# Designing a minibinder against a Staphylococcaceae DUF6941 family protein

The site on this DUF6941 family protein is largely β-strand, with aromatic side chains lying among charged and polar ones. A binder has to satisfy exposed backbone hydrogen-bonding groups while fitting its side chains to that mixed surface. All structures and binding effects here are model predictions, and experiments might disagree.

Target sequence: MTKVKFIFCDNVEVIESLNHNVQYQITNPIEFIRLKTIPTYFSISMLIVLKDLLNKEETQLTLKIKNPNNVDIYDSGRNPIKPIPSNETFNVNVDLKNLFFDVVGDYKVQLFLDDNLTGEDYFTVLNE

Starting minibinder: SKKIKKGDYQNGQYYTSIKAGLLPPELNKALGESKDPEEQKRLEEFQKELEKEQEKRLKEAEKIKDEKERRKFYLEMHLDAKKKIEEFLSQ

In silico complex, binder last:
């Protein structure tokens, strides 16, 4: 069973270290977004880590975000990903510039593989 | 340090990048559901043009100092984008 982890943050960068290893630089991990006014546009990043991904020739990945009223505010559409060797991880670097936030509360983030819900998490928007 | 592009296998890790423009989700949903290459091309071209318009409007919104006016501007640009997408998809 594929295992999915979400890390919400201000920025994700992929860098190569001195040993040619891939590293992730995550700036300001968050669980809450505090907005002065709503509605507004605001940017969020996330790193999504998938483990034990099934080996298929090609898998369709979809990312969706729903507001607290279960209304889509983001839909990535289908994105093909190539199969990976067993015991490897697959990372998704997500940089969502200027999403429209219209409601305070818990926003649902959903990852689908071949239209099957594979992982789900939340971040919270507060109005202050 | 170096930034690595999407879709690459790097040192035992695969990764990809997903980015959003300023657009409501309906257009990306339509792109993902389309199986016709000519339709996909039209949707992608429309997406690029609408994103360009919305980026320009976002820069205009940044010049609005009054918070209430800026909120109204954001709401209007979002609703306009939704309307344009609906009209395009209904053709």
């Amino acid at each position: 069973m594929t295992k999915v982890k979400f890390i919400f943050c201000d920025n994700v960068e992929v860098i190569e270290s001195l040993n040619h290893n891939v590293q992730y630089q995550i700036t300001n991990p968050i669980e809450f977004i505090r907005l002065k006014t709503i509605p507004t546009y605001f940017s969020i990043s996330m790193l999504i880590v998938l483990k034990d991904l099934l080996n298929k020739e090609e898998t369709q990945l979809t990312l969706k975000i729903k507001n607290p009223n279960n209304v889509d505010i983001y839909d990535s559409g289908r994105n093909p990903i190539k199969p990976i060797p067993s015991n490897e991880t697959f990372n998704v670097n997500v940089d969502l510039k200027n999403l429209f936030f219209d409601v305070v509360g818990d926003y649902k983030v959903q990852l689908f593989l071949d239209d099957n819900l594979t992982g789900e998490d939340y971040f919270t928007v507060l109005n202050e | 340090s170096k930034k690595i592009k999407k879709g690459d296998y790097q040192n035992g890790q695969y990764y990809t990048s997903i980015k959003a423009g300023l657009l409501p989700p309906e257009l990306n949903k339509a792109l993902g559901e389309s199986k016709d290459p000519e339709e996909q091309k039209r949707l992608e071209e429309f997406q690029k043009e609408l994103e360009k318009e919305q980026e320009k409007r976002l820069k205009e919104a940044e010049k609005i100092k009054d918070e209430k006016e800026r909120r109204k501007f954001y709401l209007e640009m979002h609703l306009d984008a939704k309307k344009k997408i609906e009209e395009f998809l209904s053709q």

Each mutant was made from, and compared with, the best design so far, called the template. Residues belong to the binder unless marked as the target's.

## 1. P25→N, R71→N

This pair was expected to reduce affinity. In helix 1, N25 lost proline's packing against target D72 and I73. In helix 3, N71 hydrogen-bonded to target T37 but gave up arginine's packing along T37–P39. Either loss could have mattered.

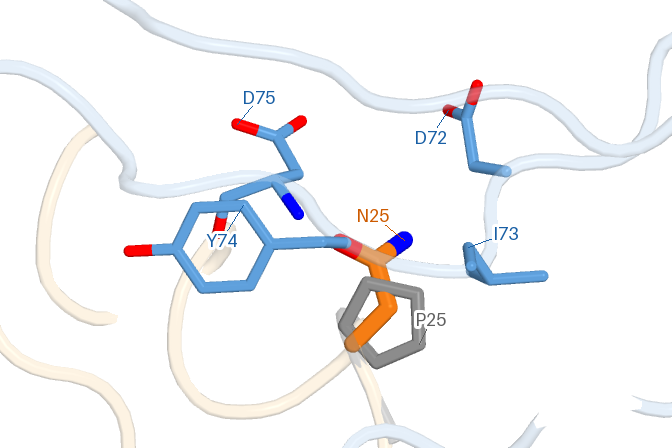
P25→N near target D72–D75, with the old side chain gray, the new one orange and target residues blue. In every panel, a dashed line is a polar contact in that particular model; the text counts only contacts that most of the models share.

## 2. L22→V

Expected affinity was essentially unchanged, and the template stayed. The smaller loop side chain still reached target Y41 and N98.

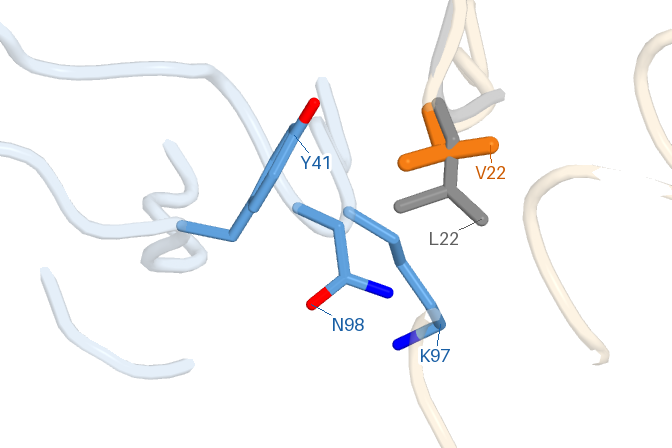
L22→V beside target Y41, K97 and N98.

## 3. T16→A, L22→F, P25→A, E67→D

Together, these edits were expected to reduce affinity. A16, in the binder's strand, lost target V92, and A25 retained only target Y74. F22 kept leucine's partners, while D67 hydrogen-bonded to target T37. Thinner packing at the alanines was a plausible cause.

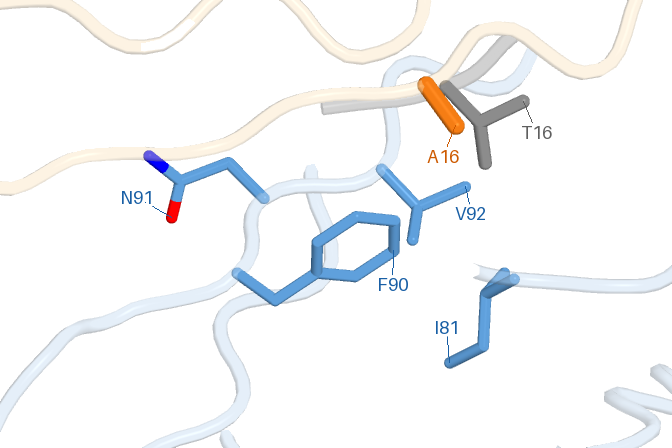
T16→A near target F90 and V92.

## 4. Y15→L, N28→E

Reduced affinity was predicted for this mutant. Strand residue 15 exchanged target V14 and N93 for Y24. E28 lost asparagine's hydrogen bond to the target D75 backbone and brought negative charge near that aspartate, possibly an unfavorable pairing.

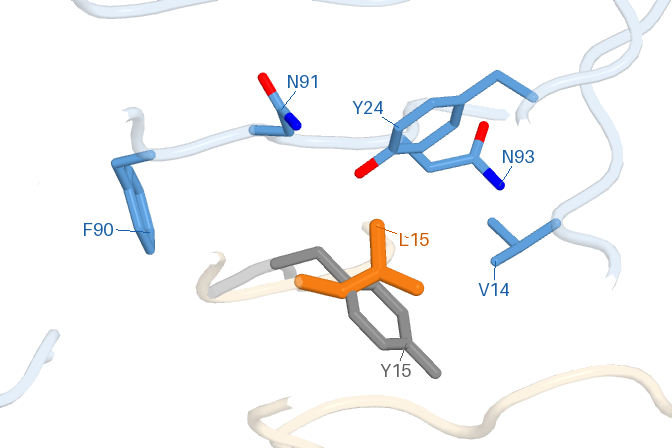
Y15→L among target V14, Y24 and N93.

## 5. A20→R

Arginine at this strand position was expected to weaken binding. It kept alanine's contacts and added hydrogen bonds to the backbone of target S76 and K97. However, I18 lost target Y74, suggesting that the extra bulk disturbed neighboring packing.

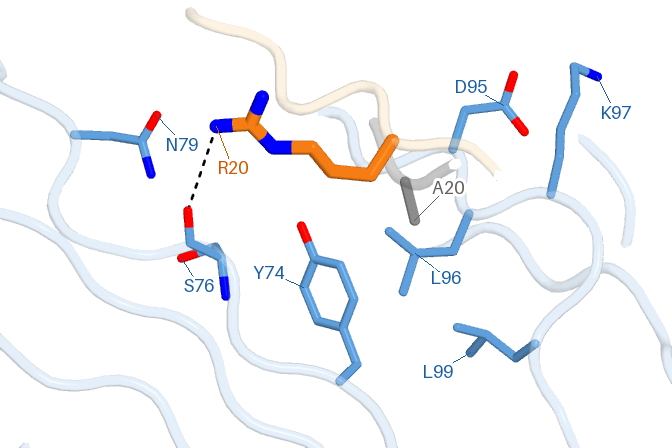
A20→R near target Y74, S76 and K97.

## 6. T16→I, A20→F

Predicted affinity fell with these edits. I16 kept target V92 but lost F90. F20 left target Y74 and L96 for K97 and lost its backbone bond to D95. Although G21 and L22 gained backbone bonds to target K97, the ring may have fitted poorly.

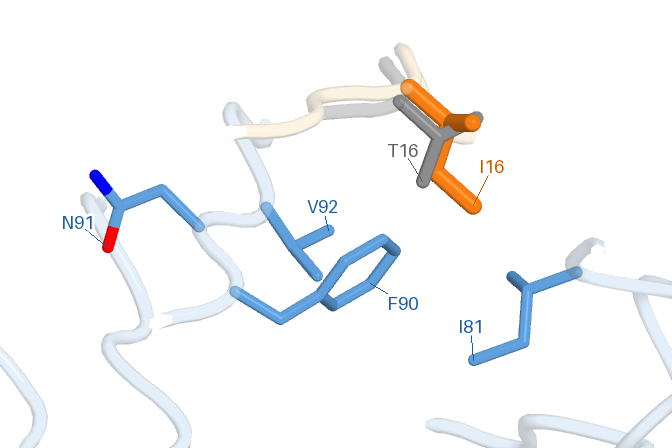
T16→I beside target F90 and V92.

## 7. A20→L

The expected effect was a reduction in affinity. Leucine kept the backbone bond to target D95 but lost L96, and I18 again lost target Y74. Size, more than charge, seemed to be the difficulty here.

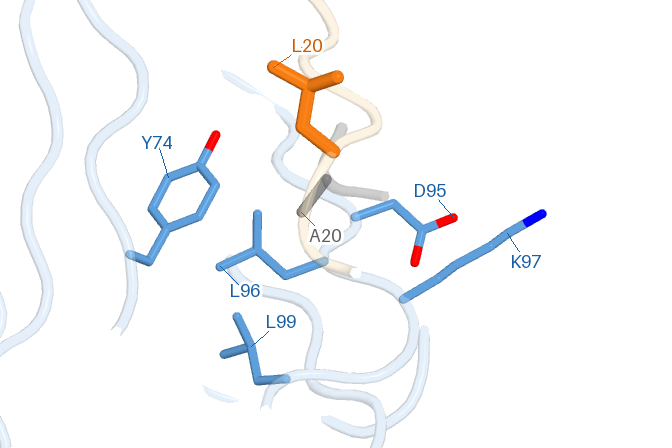
A20→L near target Y74, D95 and L96.

## 8. T16→L, H78→V

This combination was expected to reduce affinity sharply. T16 had rested on target F90 and V92, and H78, in helix 3, on target F100. The mutant could not be placed reliably on the target, so contacts offered no explanation.

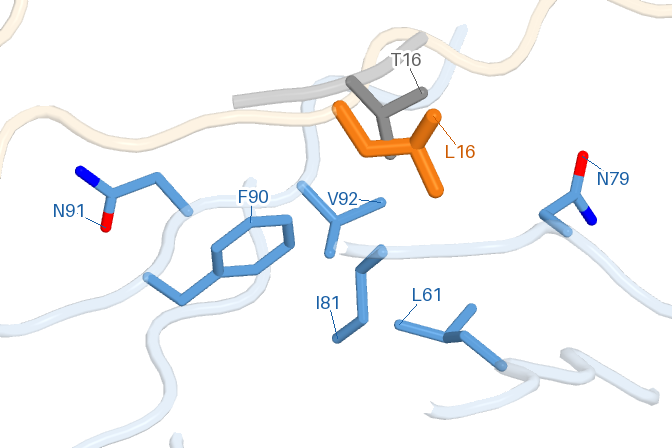
T16→L with target F90 and V92.

## 9. H78→Y

Tyrosine was expected to enhance affinity, and this mutant became the template. Y78 kept histidine's contact with target F100 and also reached Y41, the larger ring probably covering this aromatic patch better. Q13 gained a hydrogen bond to the target V22 backbone.

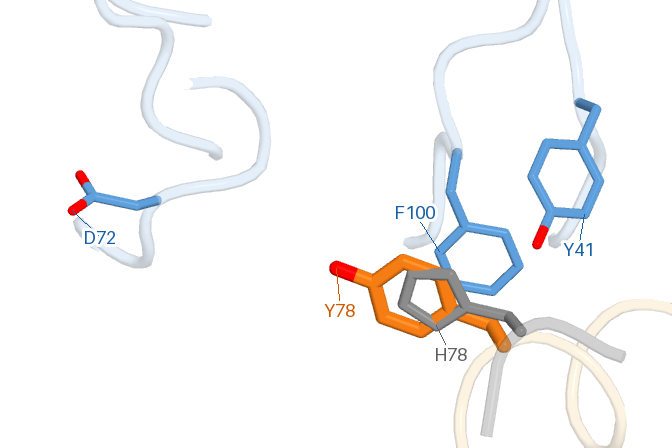
H78→Y with target Y41 and F100.

## 10. K2→A, Q13→I, N28→L, G32→A

A large drop in affinity was expected. I13 and L28 packed against target N91 and Y74, respectively, but their hydrocarbon side chains could not replace the amides' hydrogen bonds to the backbone of target V22 and D75. Those losses were plausible causes, since positions 2 and 32 made little contact before or after.

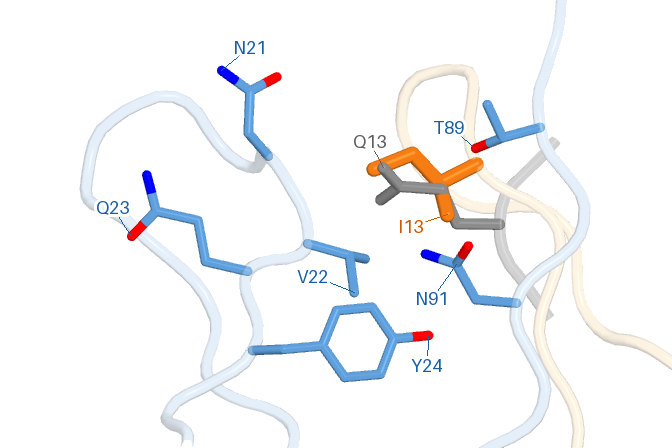
Q13→I near target V22 and N91.

## 11. T16→F

Phenylalanine left expected affinity about level and was not retained. It traded target V92 for N79, I81 and F90 and formed backbone bonds with target N91 and N93. The loss of Q13's hydrogen bond may have offset these gains.

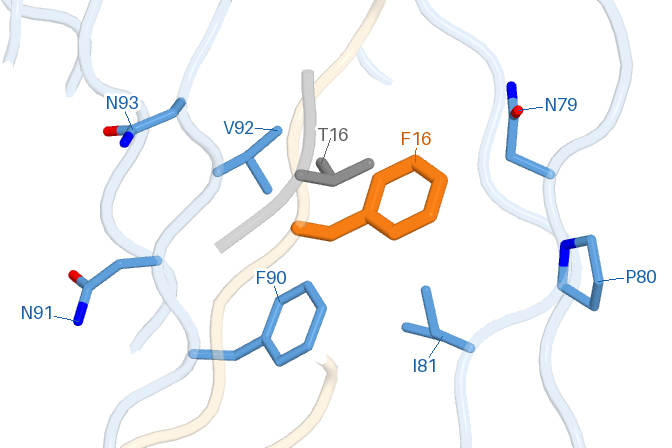
T16→F among target N79, I81, F90 and V92.

## 12. N11→K, Y74→Q

These edits were expected to reduce affinity greatly. Loop residue 11 lost its packing and hydrogen bond with target H20. In helix 3, Q74 still touched target Y41 but no longer T40, perhaps for lack of a broad ring. Neither edit was tested alone.

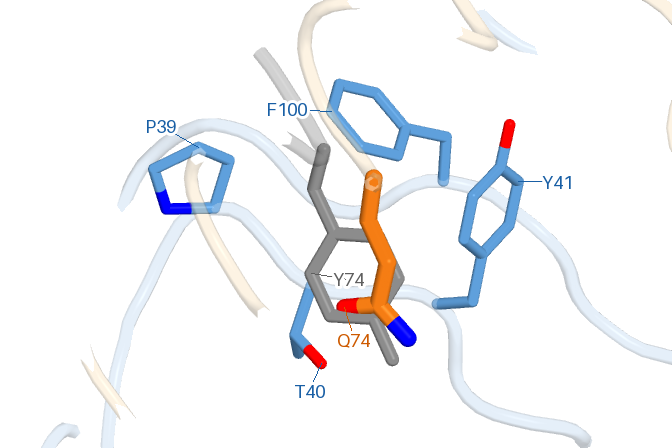
Y74→Q beside target T40 and Y41.

## 13. G7→S

An enhancement of affinity was expected, and S7 joined the template. Neither residue at this loop position held a steady target contact. Y14 gained target E88 while S1, I4 and Q10 lost contacts, leaving the benefit unexplained.

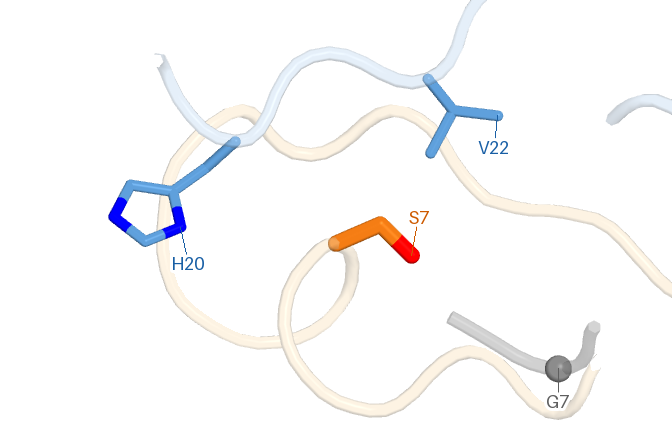
G7→S near target H20 and V22, with the old binder laid onto the new pose.

## 14. I4→S, A20→P, L58→I, L75→W

Predicted affinity dropped steeply. Proline, which has no backbone NH, lost A20's bond to target D95 and probably disrupted strand pairing. Position 4 remained without steady contact, I58 kept target Y41 and N98, and W75 added target P39 and D102 to F100. The proline was a likely but unproven culprit.

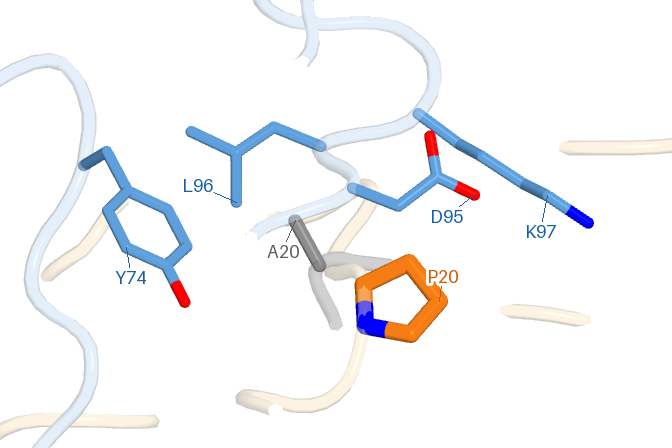
A20→P near target D95 and K97.

## 15. G21→Q, L22→V

This pair was expected to enhance affinity and was carried forward. Where glycine had only grazed the target, Q21 packed on target K97 and hydrogen-bonded to N98. V22 moved from target Y41 and N98 to Y74, L96 and L99. Both A20 and V22 gained backbone bonds to target K97, extending the pairing. Valine alone had been neutral in an earlier template, so the gain may have needed Q21.

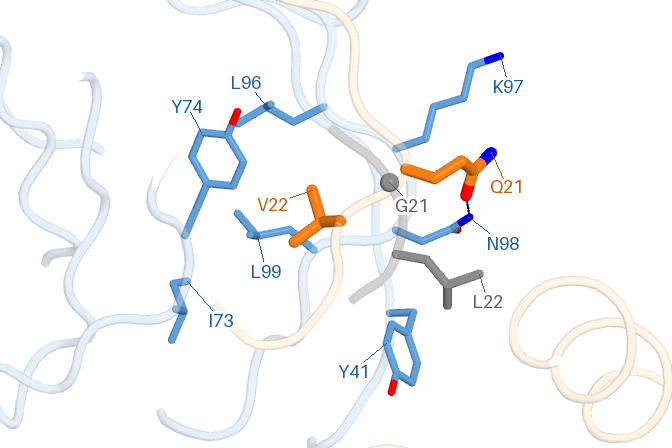
G21→Q and L22→V among target Y74 and L96–L99.

## 16. K2→A, Y14→M, T16→F, I18→Y

Much weaker binding was expected of this mutant. M14 lost tyrosine's packing on target P85 and E88. Y18 reached target Y74 and S76, but both it and F16 lost target V92. Position 2 remained free. Backbone pairing survived, suggesting poorer side-chain fit, with two bulky rings perhaps crowding one face of the strand.

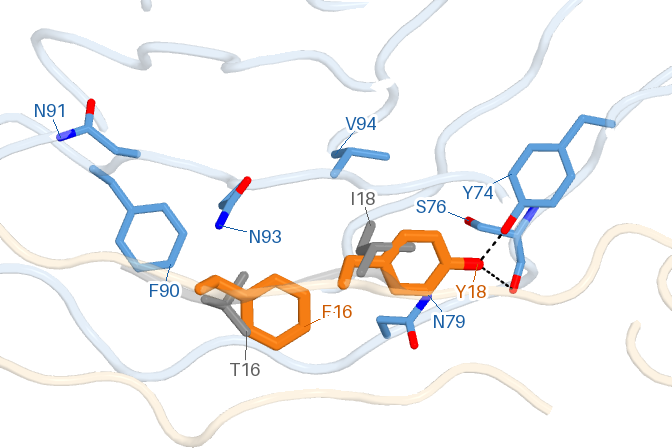
T16→F and I18→Y near target Y74, N79, F90 and V94.

## 17. T16→L, K29→R, G32→S, F46→L

The four edits were expected to enhance affinity and were kept. L16 added target N79 while retaining F90 and V92. In helix 1, positions 29 and 32 had only brushed the target. Now R29 formed salt bridges with target D72 and D75, and S32 packed on target G77 and hydrogen-bonded to the R78 backbone. Position 46 stayed off the interface. No edit could be credited alone, but leucine was evidently acceptable at 16 here, which cast suspicion on H78→V in mutant 8.

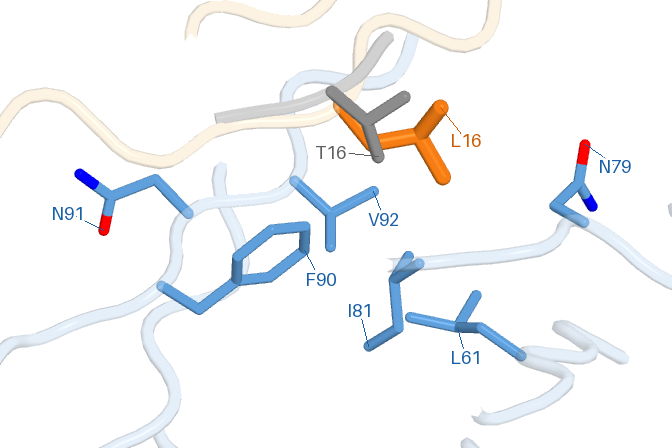
T16→L among target N79, F90 and V92.

## The resulting design

Mutant 17 was the best overall, with a confidently modelled interface and far higher expected affinity than the start. It carried G7→S, T16→L, G21→Q, L22→V, K29→R, G32→S, F46→L and H78→Y.

Final sequence: SKKIKKSDYQNGQYYLSIKAQVLPPELNRALSESKDPEEQKRLEELQKELEKEQEKRLKEAEKIKDEKERRKFYLEMYLDAKKKIEEFLSQ

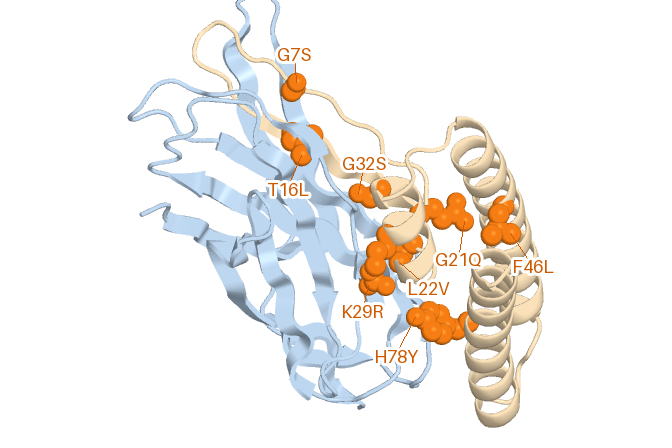
The final complex, with the target pale blue, the binder pale orange and side chains that differ from the start as orange spheres.

## What the predictions favored

The predictions favored backbone pairing of binder residues 14–22 with target N91, N93, D95 and K97. Along this stretch they preferred tyrosine at 14, leucine at 16 and isoleucine at 18 over target F90, V92 and V94, then a small alanine at 20. Q21 with V22 suited the end near target L96 and L99.

In helix 1, the favored arrangement was P25 against target D72–D75, positive R29 by the two aspartates, and polar N28 and S32 bonding to target backbone. N11 and Q13 made similar bonds from the loop in the templates. L58 and the aromatic Y74 and Y78 covered the patch around target Y41 and F100, with R71 along target T37–P39. Most of these preferences came from combined edits and remained tentative.

The clearest thing to avoid was a bulky residue at 20. Proline there, loss of the amides at 11, 13 or 28, and loss of the rings at 14, 74 or 78 also accompanied weaker predicted binding.